# Designing a minibinder against a helical face of PyrR

A lone tyrosine sits among the arginines, glutamates and other side chains of a helical site on the bifunctional protein PyrR from Streptococcus pyogenes serotype M12. Facing it is an 80-residue minibinder. All structures and binding changes here are computed predictions, with nothing measured in the lab.

Target sequence: MKTKEIVDDVTMKRAITRITYEIIERNKQLDNVVLAGIKTRGVFLARRIQERLHQLEGLDLPIGELDIKPFRDDMRVEEDTTLMSVDITGKDVILIDDVLYTGRTIRAAIDNLVSLGRPARVSLAVLVDRGHRELPIRADYVGKNIPTSSVEEIVVEVVEVDGRDRVSIIDPT

Starting binder: MRKKHLTTKEFRELRKKYAGSNEESKKGVAIFDKLALANAALFIDNDEEFLENTKEEAKEVFTEEEVEKVIEEIEKAGER

A model of the two together, with the target as the first chain:
């Protein structure tokens, strides 16, 4: 098993800043935007984007946490730990996750959102798009496009959980 | 005096002042657009290295003289 670092902490910070800048540029009416982080690492990425939006625009966007496990078609549901502090009906919701792979996590996140309300728009931000989509789901904001083989894995680490900011490829061979 | 990093709003306003229909102003606006992200990172993270890297990338697409003109405008705005 071989691990190769492909994004260091400085590069990750710059990617998060770029995603934030693009959100500002593409959303003329930021006061209708709600950030929704997909548990676990997507939540911390969403909080960083919220902070940078505050630093760049002086705005405090609403933010929520989505638990996708109850909405996966391949998992038994236990408890939904979703925390949304604002009504999402009529809002422009931006889903935030660490990695876009098959699209199944994002489909589950959309199912969660629809159970909570009727957003006017849902867009997607991911730190890494690794390819291999199995659903017609694309990210509107991508930190890094990192093509992988089907046997490679992408690991995103964040300080809040893992003690460091890093993106690595793991080759199981 | 200490140089002031431009906020994103100040950067956008400076870009607007550069906007025009002639070739020189269009190139200047394109250079502003290429520097916009690095300016945001400089403002919130003091990321001088990213700015320097972005300047070098801009010089590969535009001339050094054209890029330096825009940099000078940004620096003058930060001194006020």
């Amino acid at each position: 098993m071989k691990t190769k670092e492909i994004v260091d902490d400085v590069t990750m910070k710059r990617a998060i800043t770029r995603i934030t800048y693009e959100i500002i540029e593409r959303n003329k009416q930021l006061d209708n935007v709600v950030l929704a982080g997909i548990k676990t690492r997507g939540v911390f990425l969403a909080r960083r984007i919220q902070e940078r939006l505050h630093q760049l625009e002086g705005l405090d966007l609403p933010i929520g946490e989505l638990d996708i496990k109850p909405f996966r078609d391949d998992m038994r549901v236990e408890e939904d730990t979703t925390l949304m502090s604002v009504d999402i009906t009529g809002k422009d919701v931006i889903l935030i996750d660490d990695v876009l792979y098959t699209g199944r996590t994002i489909r589950a996140a959309i199912d969660n959102l629809v159970s909570l309300g009727r957003p006017a728009r849902v867009s997607l931000a991911v730190l890494v798009d690794r390819g291999h989509r199995e659903l017609p789901i694309r990210a509107d904001y991508v930190g890094k496009n990192i093509p992988t083989s089907s046997v490679e894995e992408i690991v995103v680490e964040v300080v809040e959980v893992d003690g460091r900011d890093r993106v690595s490829i793991i080759d199981p061979t | 005096m200490r140089k002031k990093h431009l906020t994103t709003k100040e950067f956008r306003e400076l870009r607007k002042k550069y906007a025009g229909s002639n070739e020189e102003s269009k190139k200047g606006v394109a250079i502003f657009d290429k520097l916009a992200l690095a300016n945001a990172a400089l403002f919130i993270d003091n990321d001088e290295e990213f700015l320097e890297n972005t300047k070098e990338e801009a010089k590969e697409v535009f001339t050094e003289e054209e890029v330096e003109k825009v940099i000078e405008e940004i620096e003058k705005a930060g001194e006020r």

## The surface around target R14 and T17

The first change is L37T, in binder helix 2, where leucine rests against target T17 and R18. Predicted binding is stronger, and this design becomes the running best. Threonine keeps those contacts, while binder T8, A40 and D45 gain interactions with target Y21, L56 and K13, respectively. A smaller, more polar residue may let the helix settle better.

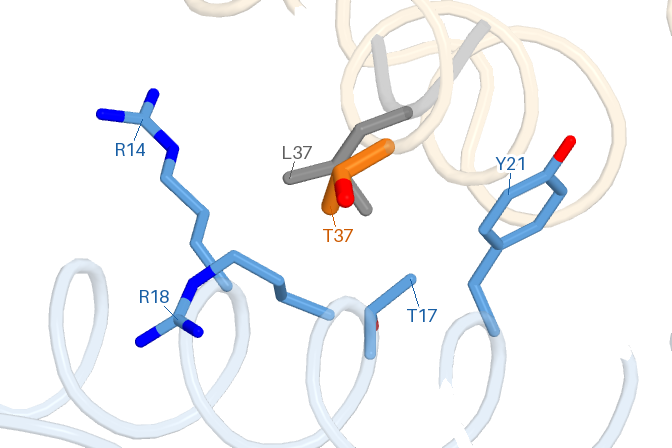
L37T is shown with the old side chain in gray, the new one in orange, and target R14, T17, R18 and Y21 in blue. In every panel, a dashed line is a polar contact in that particular model; the text goes by what most predictions agree on, which may be fewer bonds.

With T37 in place, F50E replaces a helix 3 ring that lies against target R14. The modelled interaction gets much weaker, and no reliable binding pose emerges. Although glutamate could pair with arginine, charge apparently cannot replace the ring's broad packing surface.

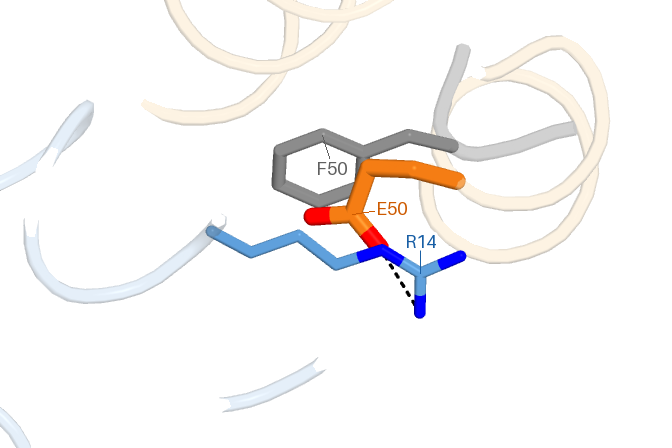
F50E is shown beside target R14.

## Binder helices 1 and 2

N39D alters a helix 2 asparagine that has no consistent target contact. Predicted binding is weaker. The aspartate finds no partner either, and despite gains elsewhere, the salt bridges from binder R12 to target E57 and binder D45 to target K13 disappear. The cost seems to be indirect.

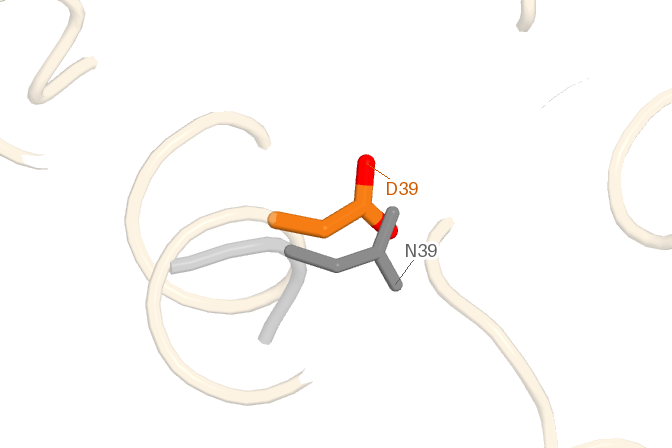
N39D is shown with no target residue near enough to draw.

In helix 1, R12K changes an arginine that forms salt bridges with target E25 and E57. This is predicted to be damaging. Lysine holds only E25, perhaps because its compact charged tip cannot span the glutamates as arginine's guanidinium group does.

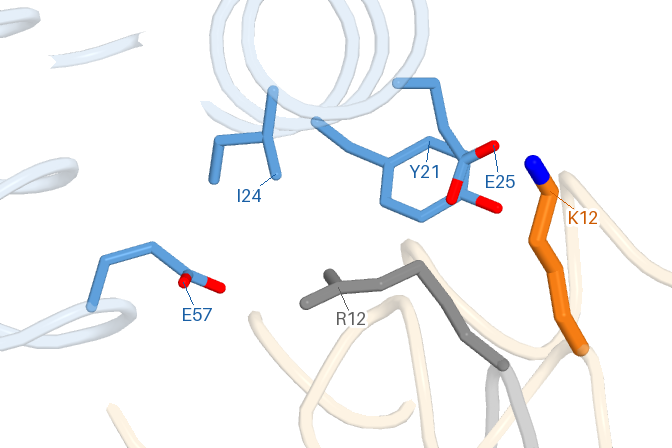
R12K is shown with target Y21, I24, E25 and E57.

## The nonpolar side chains of helices 2 and 3

F50I puts a branched aliphatic residue where the binder's ring meets target R14. Predicted binding is far weaker, and the binder cannot be placed with confidence. Hydrophobicity alone seems insufficient, which suggests that the ring's size and flatness matter.

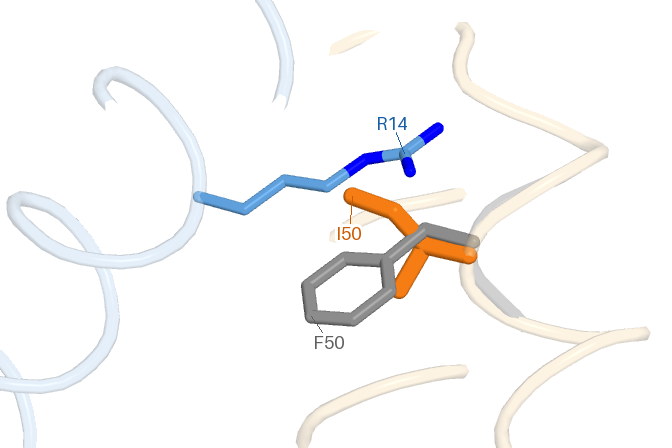
F50I is laid onto the earlier design's pose, next to target R14.

The next design combines A41S and I44K in helix 2. The alanine only grazes target T17, while the isoleucine nestles against target R52, Q55 and L56. The modelled interaction gets much weaker, leaving no dependable pose. Lysine could lose nonpolar packing and repel R52, but neither change is tested alone.

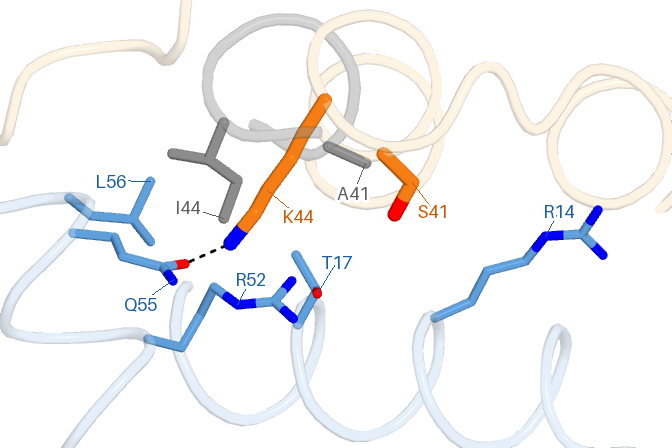
I44K and A41S are shown with target R14, T17, R52, Q55 and L56.

## Between target R14 and Y21

K34L and N53S also come together. Binder K34, in helix 2, has no lasting target contact, and N53, in helix 3, just brushes target R14. Predicted binding is much stronger, so both changes join T37 in the running best.

Binder S53 hydrogen bonds to R14, while L34 still has no steady partner. The pose shifts too: binder H5 lies against target L56 and hydrogen bonds to its backbone, binder F11 replaces T8 against target Y21, and binder R12 releases target E57. This new seating may explain the gain, which cannot be assigned to either change alone.

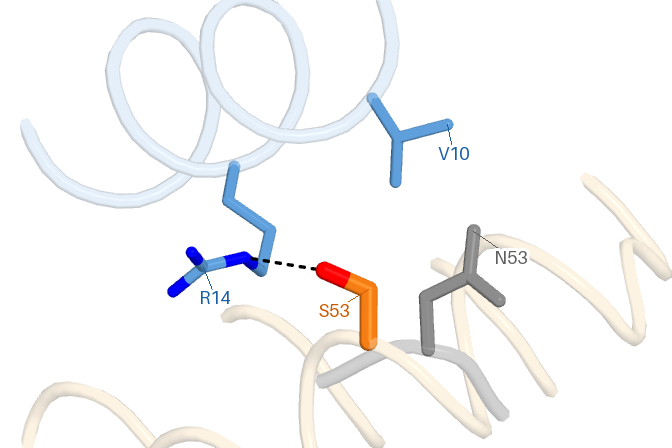
N53S is shown near target V10 and R14, with the old binder laid onto the new pose.

A36V enlarges a helix 2 alanine that sits against target Y21. The change is predicted to be damaging. Valine touches target R18 as well as Y21, but binder R12 and F32 lose their contacts with target E25, and binder S53 loses its hydrogen bond. The added bulk probably nudges neighbouring residues out of place.

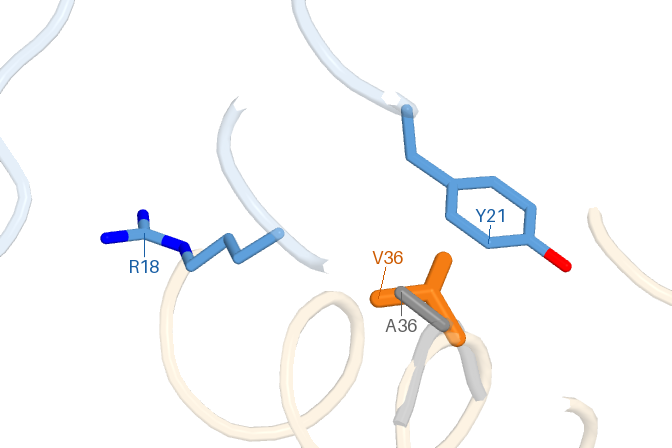
A36V is shown with target R18 and Y21.

Another design pairs A36V with F50E, replacing the alanine on target Y21 and the ring that now covers target K13 and R14. The modelled interaction gets far weaker. Valine again reaches target R18, and the glutamate forms a salt bridge with K13. Since the drop exceeds that of A36V alone, losing the ring probably adds a cost that the charge pair cannot repay.

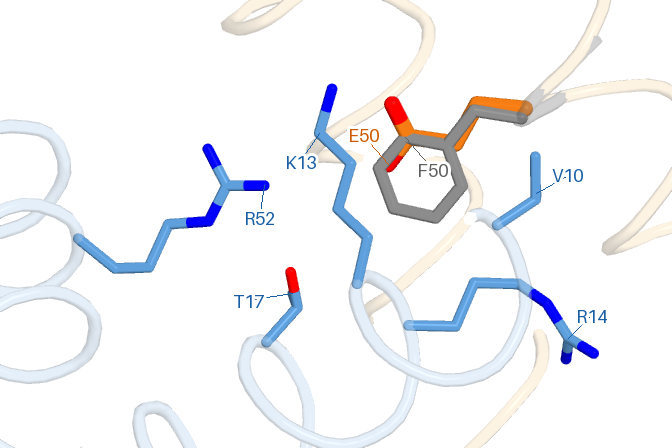
F50E is shown among target V10, K13, R14, T17 and R52.

## Helix 2 opposite target Y21 and R52

A40E introduces an acid where the binder's alanine lightly touches target T17 and R52. Predicted binding is weaker. Glutamate packs against both and forms a salt bridge with R52, but binder D33 and E49 lose packing against target R18 and V10, respectively. With other contacts also gained, the cause remains unclear.

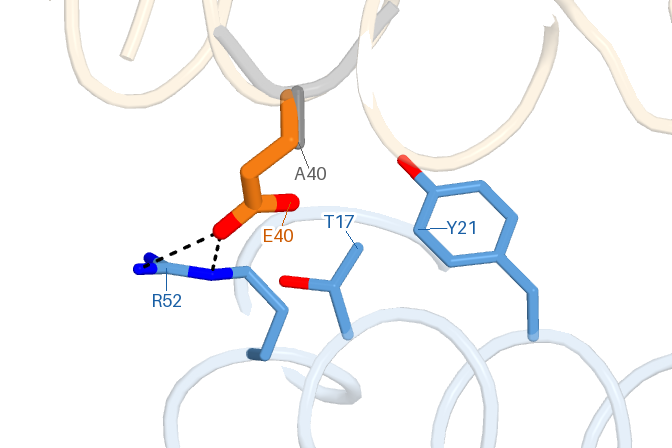
A40E is shown with target T17, Y21 and R52.

N39D returns in the shifted pose, where the binder's asparagine hydrogen bonds to target Y21. The change is predicted to be advantageous and enters the running best. Aspartate keeps the bond and also packs against the tyrosine, while binder D45 regains its salt bridge to target K13. A carboxylate is a good acceptor for a tyrosine hydroxyl, and having that partner in reach may explain why a previously damaging change now helps.

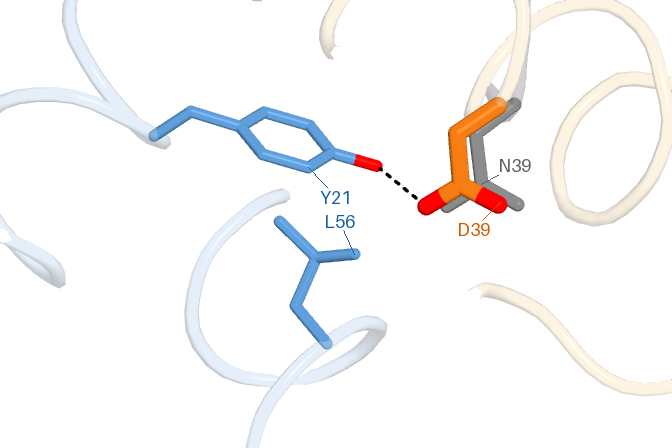
N39D is shown with target Y21 and L56.

## The edges of the interface

H5Y and R12I together replace the binder's loop histidine on target L56 and its arginine paired with target E25. The modelled interaction gets weaker. Neither new residue keeps a steady target contact, and binder F32 also leaves E25. The lost backbone hydrogen bond, the lost salt bridge or both could be responsible.

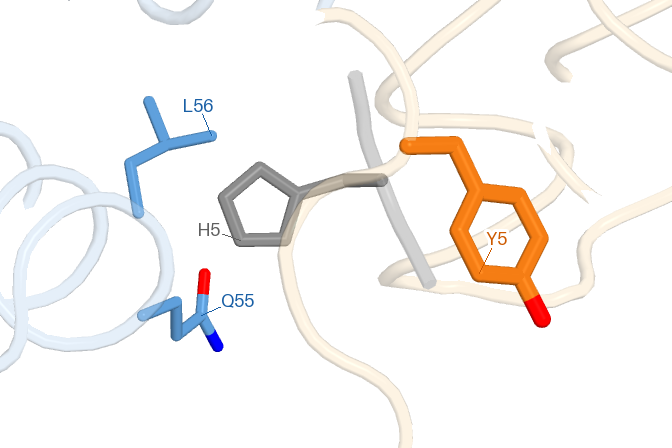
H5Y is shown beside target Q55 and L56.

In helix 3, E49H replaces a glutamate that touches target V10 and lies near the similarly charged target D9. It is predicted to be tolerated, with binding about unchanged, and the running best keeps E49. Histidine retains the V10 contact without the like-charge pairing, suggesting that this repulsion costs little.

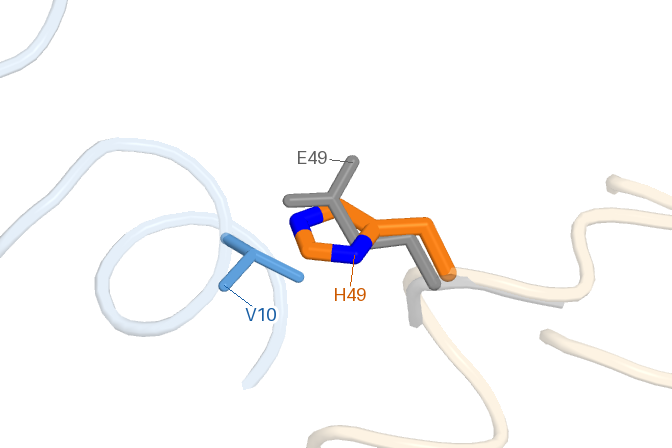
E49H is shown next to target V10.

## The middle of helix 2

T37L restores the original leucine where the binder's threonine now contacts target R14 and T17. Predicted binding is weaker. Leucine touches the same residues, but binder D33 loses its salt bridge to R14 and binder F50 comes off T17. Threonine is preferred in both poses, plausibly because leucine crowds this spot.

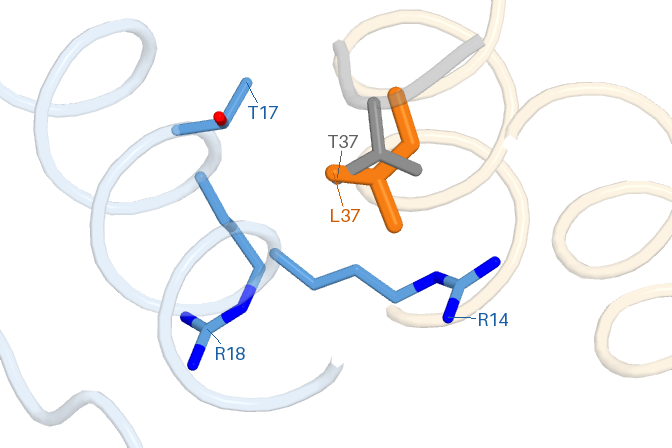
T37L is shown with target R14, T17 and R18.

D39S shortens the binder aspartate that hydrogen bonds to and rests against target Y21. The change is predicted to be damaging. Serine hardly reaches the tyrosine, and binder R12 loses its salt bridge to target E25. Aspartate's reach and charge probably both contribute here.

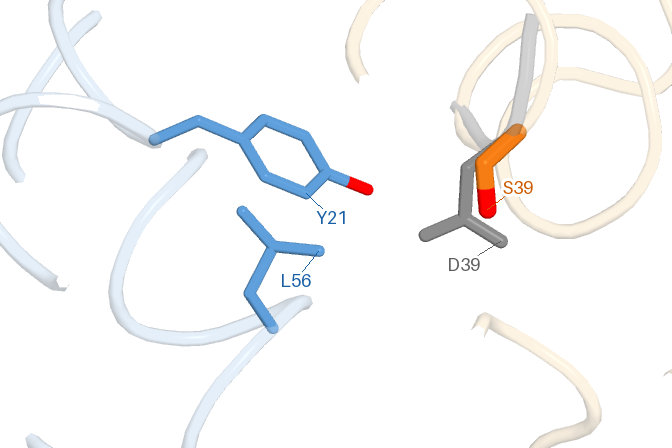
D39S is shown with target Y21 and L56.

## What this face of PyrR wants

The best design overall carries K34L, L37T, N39D and N53S, and its predicted binding is much stronger than that of the starting binder.

Final binder: MRKKHLTTKEFRELRKKYAGSNEESKKGVAIFDLLATADAALFIDNDEEFLESTKEEAKEVFTEEEVEKVIEEIEKAGER

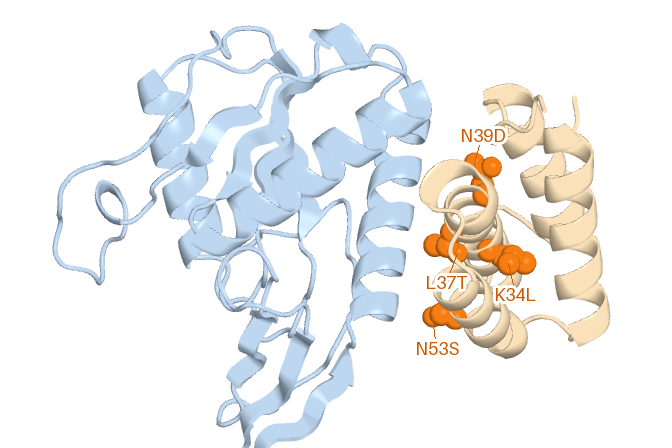
The final complex is shown with the target in pale blue, the binder in pale orange, and side chains that differ from the start as orange spheres.

The predictions favor a phenylalanine at binder position 50, lying across target K13, R14 and T17, and small residues where helix 2 approaches the target: alanine at 36 and 40, and threonine at 37. Target Y21 is best surrounded by binder F11, F32 and A36, with an aspartate at 39 once the pose brings it within reach. Binder L34 and S53 are favored as a pair.

Around this core, the modelled interface matches charges. Binder D33 pairs with target R14 and R18, binder D45 with target K13 and R52, binder D47 with target K13, and binder R12 and R15 with target E25. Binder H5 and I44 cover target L56.

The predictions argue against replacing the binder's ring at 50, adding bulk at 36, 37 or 40, or shortening 39, and against the pairs A41S with I44K and H5Y with R12I. They also caution against chasing a new salt bridge at the expense of existing packing, and favor revisiting a rejected change when the pose moves.